The starting design was a 119-residue nanobody (VHH) modelled against ClpS, the ATP-dependent Clp protease adapter protein from Pseudomonadota.

Target sequence: MAKTLSRPLLQQQNANRVGPTRKPGLDLLEKDEVKAKRPSMWNIVFYNDDYTSMDFVVFALIGVFHRSTEDALALTLAVHTQGKGIAGTYPFEIAEQKQCEVLLMAKIEEHPLRVEIERV

Starting design: QVKLEESGGGLVQAGRSLRLSCAASEHLFSKSLLGWFRQAPGKERESVAVINSSGDFTSYADSVKGRFTISRDNAKKTLYLQMNSLKPEDTAVYYCAAFLRLGPGGESWGQGTQVTVSS

In silico complex, binder last:
Amino acid sequence: MAKTLSRPLLQQQNANRVGPTRKPGLDLLEKDEVKAKRPSMWNIVFYNDDYTSMDFVVFALIGVFHRSTEDALALTLAVHTQGKGIAGTYPFEIAEQKQCEVLLMAKIEEHPLRVEIERV
Amino acid sequence: QVKLEESGGGLVQAGRSLRLSCAASEHLFSKSLLGWFRQAPGKERESVAVINSSGDFTSYADSVKGRFTISRDNAKKTLYLQMNSLKPEDTAVYYCAAFLRLGPGGESWGQGTQVTVSS
Repeated sequence: MAKTLSRPLLQQQNANRVGPTRKPGLDLLEKDEVKAKRPSMWNIVFYNDDYTSMDFVVFALIGVFHRSTEDALALTLAVHTQGKGIAGTYPFEIAEQKQCEVLLMAKIEEHPLRVEIERV
Repeated sequence: QVKLEESGGGLVQAGRSLRLSCAASEHLFSKSLLGWFRQAPGKERESVAVINSSGDFTSYADSVKGRFTISRDNAKKTLYLQMNSLKPEDTAVYYCAAFLRLGPGGESWGQGTQVTVSS
């Protein structure tokens, strides 16, 4: 099952933005851009390394990406066996927030986990 | 010295049960993801079941869900695979594995134990 579970499941279509109370002088351009098209989707990708504990990866997938326990275990093994795995897929701002969250968690626990985002 | 040692394989009739055991060193057992993998002749090794270090989370291959159960005994530092309702397609060499960390140095494998299911 581990290989078939490497494909990300889009659990949530979240286009919500954190409050738009900043930068009123540029709102016109930003409003037009947001109104004109839906957000592009981005994959958050975990890469294999030689040091990060497997338990940390499982914990991050459950806690930050809300993966089921089965998916988290399978994805963790996929990162190890296939070199990388998609933790989740979100609009850009959410993907960036989750990337930063995982990187901070990894830094606190001294793991060199490489987390990138890439446009679908 | 062997870090992981499987036992309990053998020849069994279809529909019957078999229980595999894997003895692990204390460090590997307490801190690793542990799992059972199998490799049939001419095929690539595949994951069968995985359990995390605390035992709270498990994952199974679709082909074995409802038939196989992974478990651990912390006092004996032993990983188990209970295999019920065995089918000929379950015939393979079964391996115990421990995954401490990402990367090539982070995994350990047992020598494997043969399971043969006759019809």

All structures were computed, and every change in binding reflects a prediction of the variant's interface rather than a measurement. Residues are numbered sequentially along each chain, without an antibody numbering scheme.

The nanobody's CDR3 lay along the target's Asn48 to Thr52 loop, held by backbone hydrogen bonds, with binder Phe99 and Leu102 against target Met54 and His80. Binder Leu33 in CDR1 and Phe57 in CDR2 covered a largely nonpolar helical surface. Binder Ser53 hydrogen-bonded to target Asp55, and framework Lys65 formed a salt bridge with target Glu70.

## Round 1: Phe99Pro

Proline replaced binder Phe99, whose ring rested on target Met54, Leu77 and His80. After this mutation, the binder was predicted to hold the target more loosely than the starting design did. No reliable pose emerged; proline probably removed aromatic packing while also constraining the backbone.

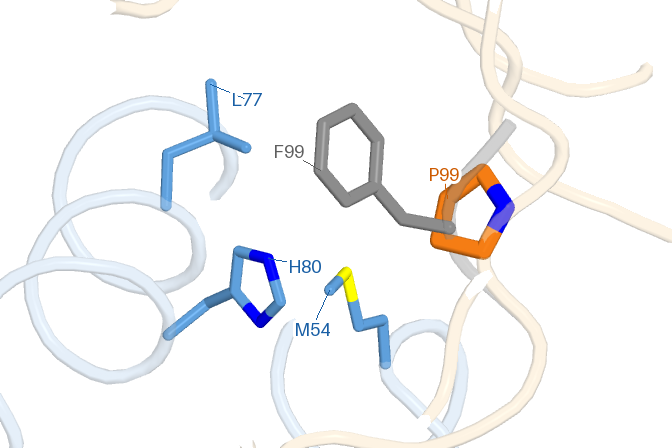
Phe99Pro is shown with the old side chain in gray, the new one in orange, and target Met54, Leu77 and His80 in blue. Here and below, any dashes link polar atoms that lie close in one sampled model; the description keeps to bonds found in a majority of the models.

## Round 2: Phe99Thr

The same ring was exchanged for a small, polar threonine. The variant was expected to bind worse. Its placement was uncertain, but threonine was probably too short to span the patch.

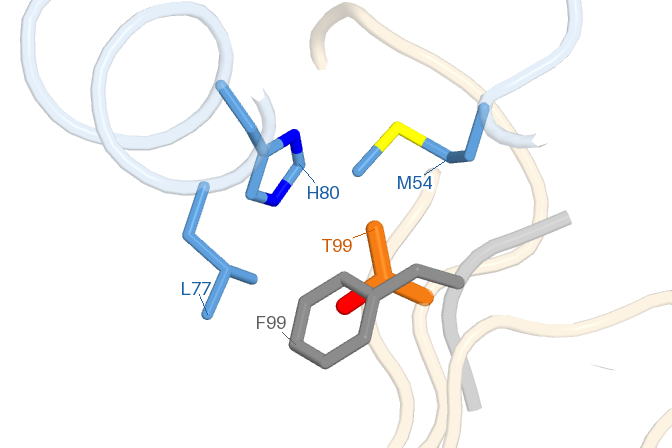
Phe99Thr is shown beside target Met54, Leu77 and His80.

## Round 3: Phe99Gln

Glutamine, a longer polar residue, next replaced that ring. Modelled with the target, the variant appeared to be a weaker binder. It could not be placed confidently, and length alone seemed no substitute for a broad nonpolar face.

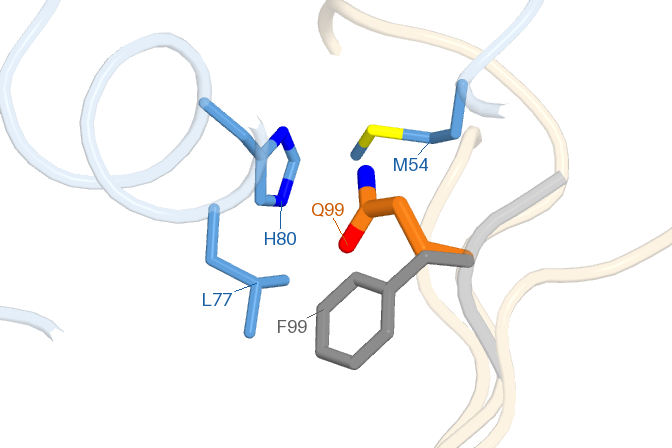
Phe99Gln is overlaid on the earlier pose with target Met54, Leu77 and His80.

## Round 4: Gly103Ala

A methyl group was added at binder Gly103 in CDR3, whose backbone hydrogen-bonded to target Asn48 and Asp49. With alanine in the sequence, predicted affinity was lower. The pose was unresolved, although the methyl may have hindered this loop's close approach.

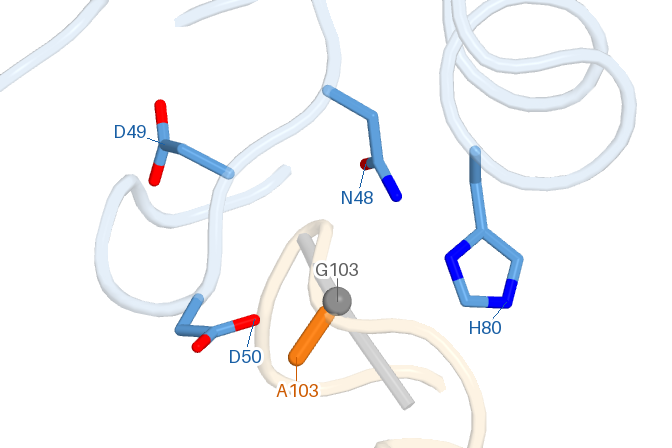
Gly103Ala is shown with target Asn48, Asp49, Asp50 and His80.

## Round 5: Gly105Ser

Serine replaced binder Gly105, a CDR3 residue with no consistent target contact. The binder was then predicted to grip more tightly, and this variant became the working design. Ser105 hydrogen-bonded to target Asp50 through both backbone and side chain, a likely source of the gain because carboxylates readily accept such bonds.

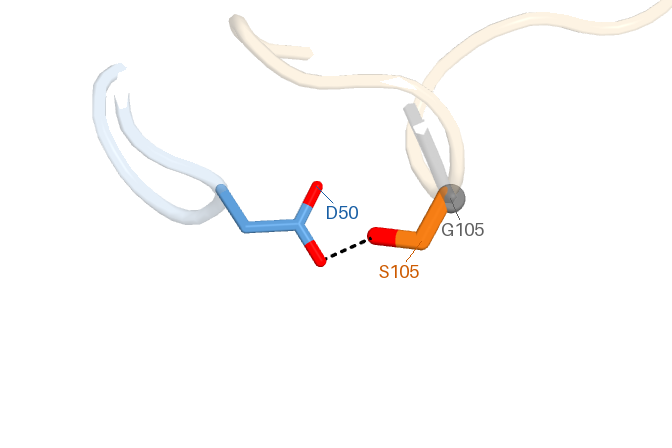
Gly105Ser is shown beside target Asp50.

## Round 6: Leu33Arg

Arginine replaced binder Leu33, which now lay against target Met54, Leu73 and Leu77. The variant was expected to bind far worse than the working design. No dependable pose was found, plausibly because a long, charged side chain was costly to bury among nonpolar residues.

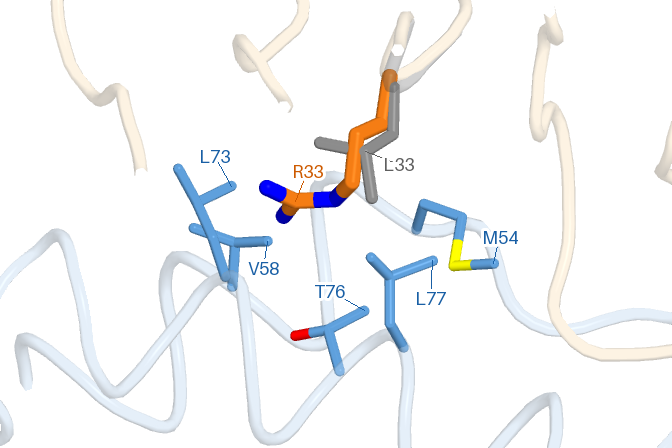
Leu33Arg is overlaid on the earlier pose near target Met54, Leu73 and Leu77.

## Round 7: Leu100Trp

Tryptophan replaced binder Leu100 in CDR3, which met target Met54 through a hydrogen bond between backbones. The modelled variant appeared to be a stronger binder, and the mutation was kept. That bond persisted, while binder Phe57 lost contact with target Val58 and binder Ser105 lost its backbone bond to target Asp50. These contacts did not explain the gain.

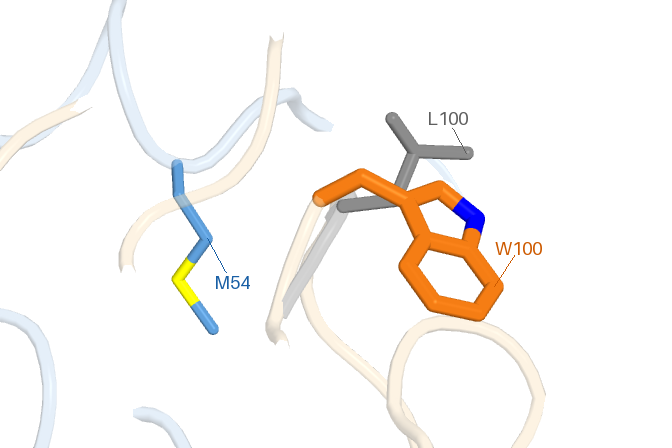
Leu100Trp is shown beside target Met54.

## Round 8: Gly103Gln

Glutamine replaced binder Gly103, whose backbone now bonded to target His80 as well as Asn48 and Asp49. Computed affinity fell sharply. The complex had no trustworthy pose, and there may have been too little room for so long a side chain.

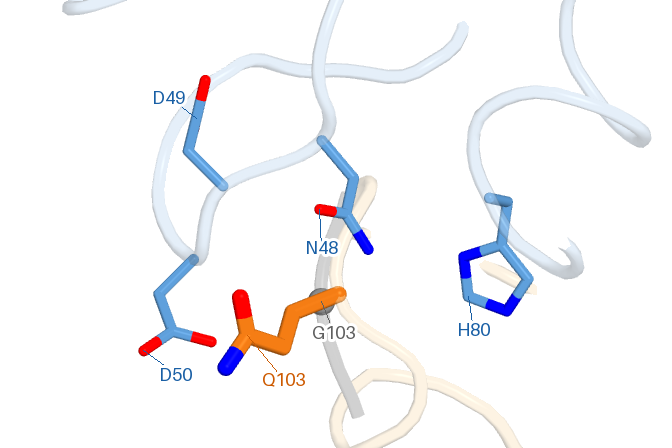
Gly103Gln is shown with target Asn48, Asp49, Asp50 and His80.

## Round 9: Gly103Ala

Alanine again replaced that glycine, this time in a binder carrying Leu100Trp/Gly105Ser. The variant was predicted to hold on about as tightly as the working design and was not kept.

Ala103 packed against target Asn48, Asp49 and Asp50 and retained backbone bonds to Asp49 and His80. Nearby, binder Arg101 traded its bond to target Asp50 for bonds to Tyr51 and His80, while binder Trp100 lost its bond to target Met54. Tolerance for a methyl group thus seemed to depend on the surrounding loop.

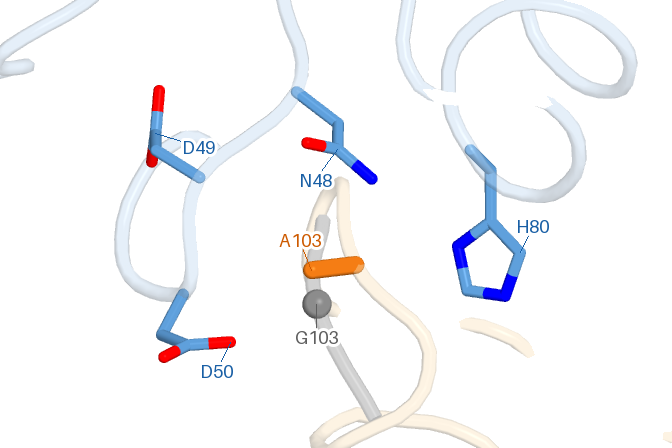
Gly103Ala is shown among target Asn48, Asp49, Asp50 and His80.

## Round 10: Leu33Val

Binder Leu33, touching target Met54, Leu73 and Leu77, was shortened to valine. The variant was expected to bind far worse. Val33 reached only Met54, suggesting that this position needed length as well as hydrophobicity.

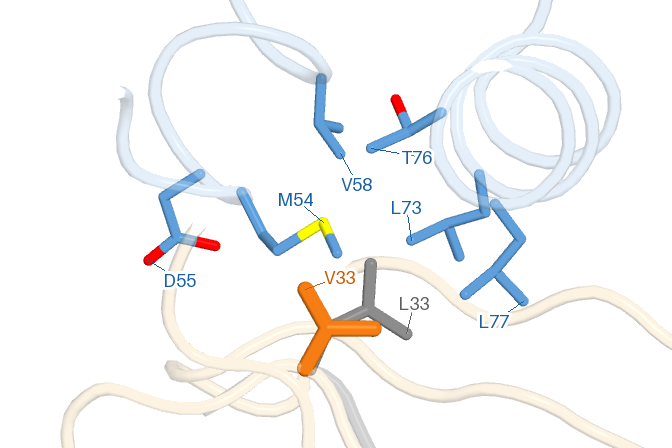
Leu33Val is shown near target Met54, Leu73 and Leu77.

## Round 11: Phe99Asn

Asparagine replaced binder Phe99, still seated on target Met54, Leu77 and His80. In the model, the variant appeared to be a much weaker binder. Like the other replacements here, it gave no reliable pose, consistent with a need for the large nonpolar ring.

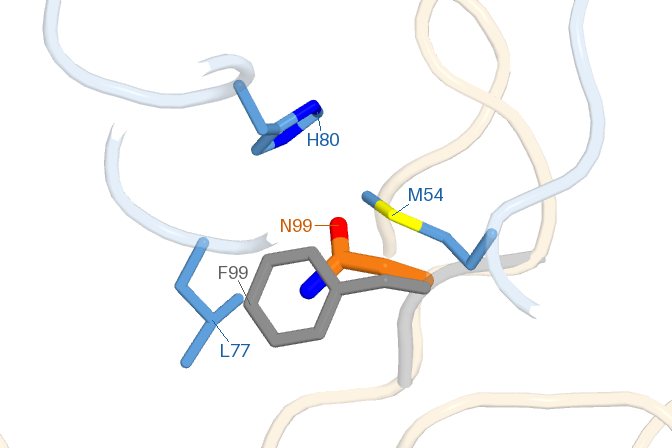
Phe99Asn is overlaid on the earlier pose with target Met54, Leu77 and His80.

## Round 12: Leu102Lys

Lysine replaced binder Leu102, which nestled among target Asn48, Asp49, Thr52, Met54, Val79 and His80 and bonded to the Thr52 backbone. With lysine present, predicted affinity was far lower. The binding geometry was uncertain, but burying a charge probably cost more than the nearby aspartates could repay.

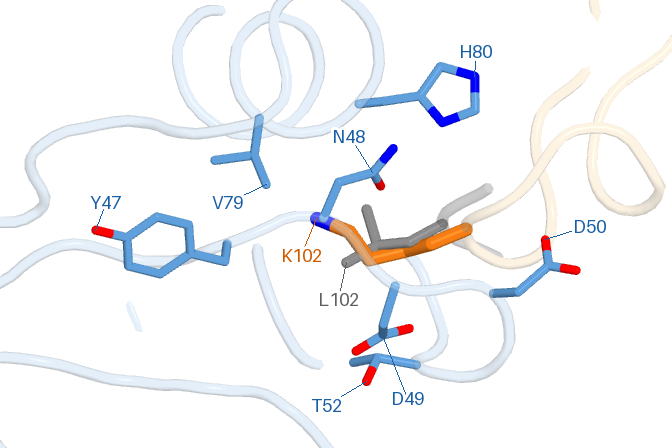
Leu102Lys is shown among target Asn48, Asp49, Thr52, Val79 and His80.

## Round 13: Phe57Glu

Glutamate replaced binder Phe57, which covered target Phe59, Ile62, Thr69 and Leu73. The binder was then predicted to hold on far more loosely. Glu57 touched and hydrogen-bonded to Thr69 alone, and binder Leu33 lost target Leu77. The polar contact apparently could not make up for the lost hydrophobic packing.

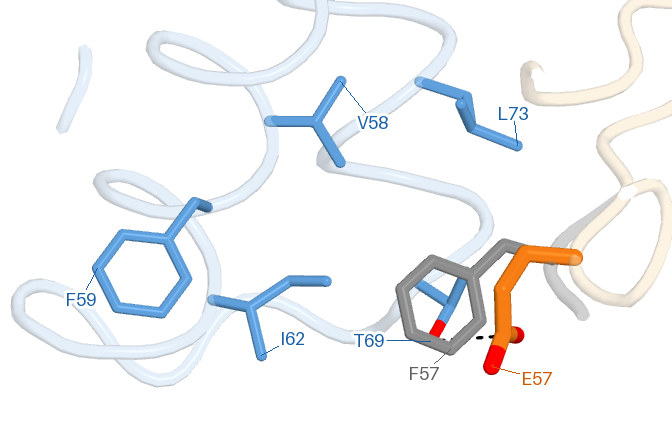
Phe57Glu is shown with target Phe59, Ile62, Thr69 and Leu73.

## Round 14: Pro104Arg

Arginine replaced binder Pro104 in CDR3, which only grazed target Asp50. The variant was expected to bind far better and became the working design.

Arg104 lay against target Thr81 and hydrogen-bonded to its backbone. Binder Phe37, Phe57 and Arg101 gained contacts with target Leu77, Val58 and Tyr51, respectively. Binder Leu33 and Val50 lost target Leu77, and Val50 also lost Leu73. Arginine's reach probably supplied a new anchor, although removing proline's rigidity may also have helped.

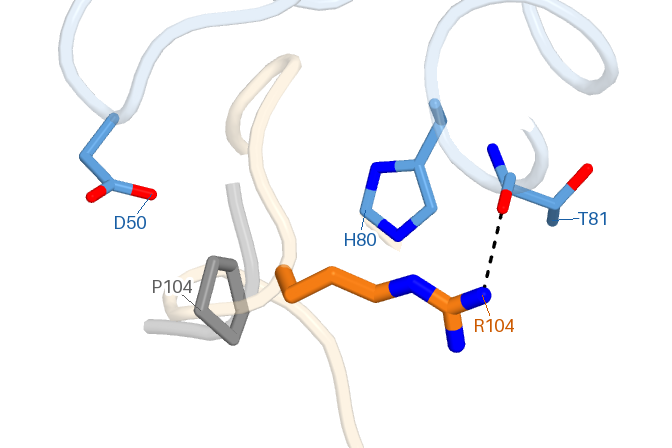
Pro104Arg is shown with target Asp50, His80 and Thr81.

## Round 15: Leu33Ile

Binder Leu33, now against target Met54 and Leu73, was changed to its isomer isoleucine. The modelled variant appeared to be a weaker binder. Ile33 kept both partners, and mixed contact changes in CDR3 offered no clear explanation. As with valine, branching next to the backbone may have fitted less well.

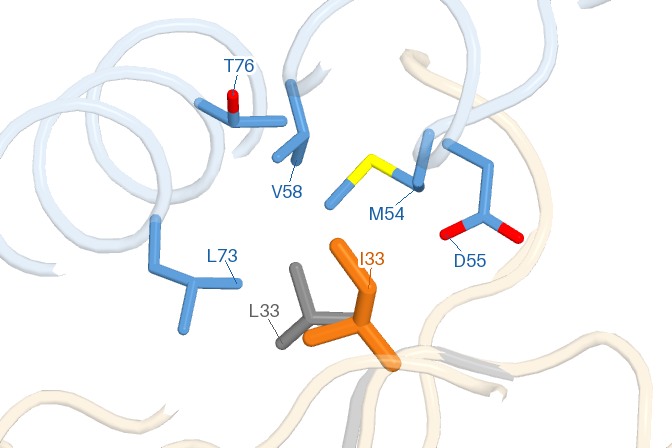
Leu33Ile is shown near target Met54, Val58 and Leu73.

## Round 16: Thr58Glu

Glutamate replaced binder Thr58 in CDR2, which lightly brushed target Glu70 and Leu73. Computed affinity was essentially unchanged, and the mutation was not retained. Glu58 remained just as peripheral, which probably made its charge unimportant.

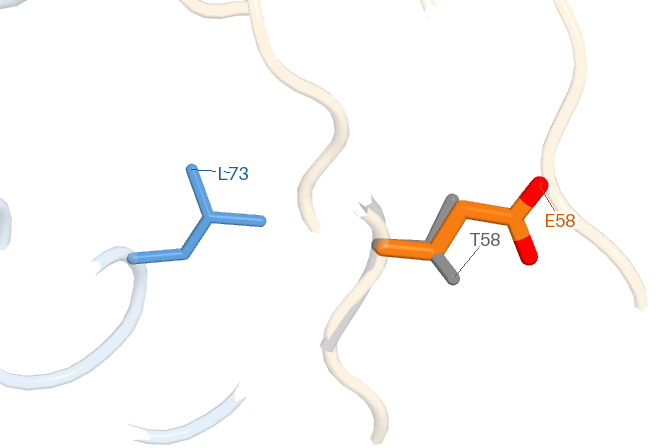
Thr58Glu is shown beside target Leu73.

## Round 17: Gly106Glu

Glutamate replaced binder Gly106 in CDR3, which made only glancing contact with target His80. The binder was predicted to hold on far more loosely than the working design. Glu106 pressed against target Asp50, while binder Ser105 lost its packing and backbone bond there. Charge repulsion and disturbance of Ser105 probably outweighed the contacts that neighbouring residues gained with target His80.

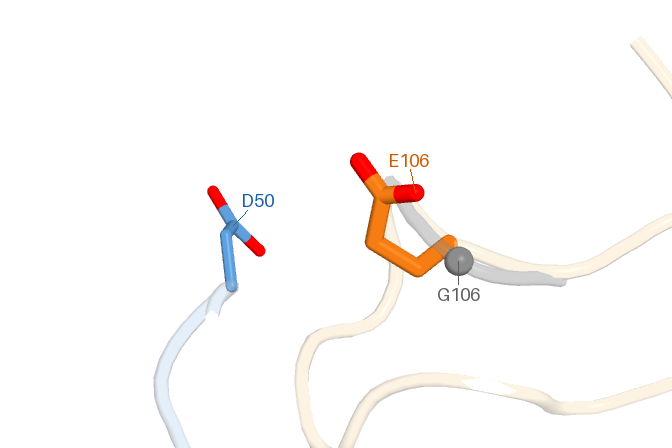
Gly106Glu is shown beside target Asp50.

## Final design and target preferences

The best design carried Leu100Trp/Pro104Arg/Gly105Ser. It was predicted to bind far better than the starting design, with a confidently modelled interface.

Final design: QVKLEESGGGLVQAGRSLRLSCAASEHLFSKSLLGWFRQAPGKERESVAVINSSGDFTSYADSVKGRFTISRDNAKKTLYLQMNSLKPEDTAVYYCAAFWRLGRSGESWGQGTQVTVSS

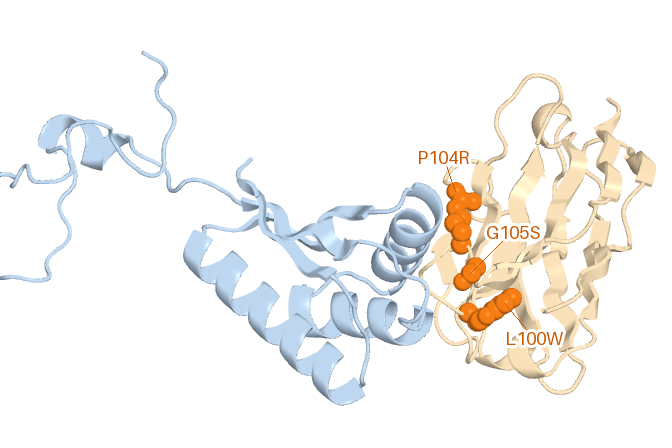
The final complex is shown with the target in pale blue, the binder in pale orange, and the Leu100Trp/Pro104Arg/Gly105Ser side chains as orange spheres.

The predictions favored a well-fitted hydrophobic core on the binder: Leu33 against target Met54 and Leu73, aromatic Phe57 over the patch around target Ile62, aromatic Phe99 on target Met54, Leu77 and His80, and Leu102 beside target Thr52 and Val79. Around that core, they favored hydrogen-bond donors, with a long Arg104 reaching target Thr81 and a small Ser105 meeting target Asp50. Tryptophan was preferred to leucine at binder position 100, for no evident reason.

In the binder, the predictions argued against charge at positions 33, 57 and 102, against valine or isoleucine at 33, and against smaller or polar replacements for Phe99. They also favored keeping position 103 small, with glycine the safest choice, and avoiding an acidic side chain at 106, next to target Asp50.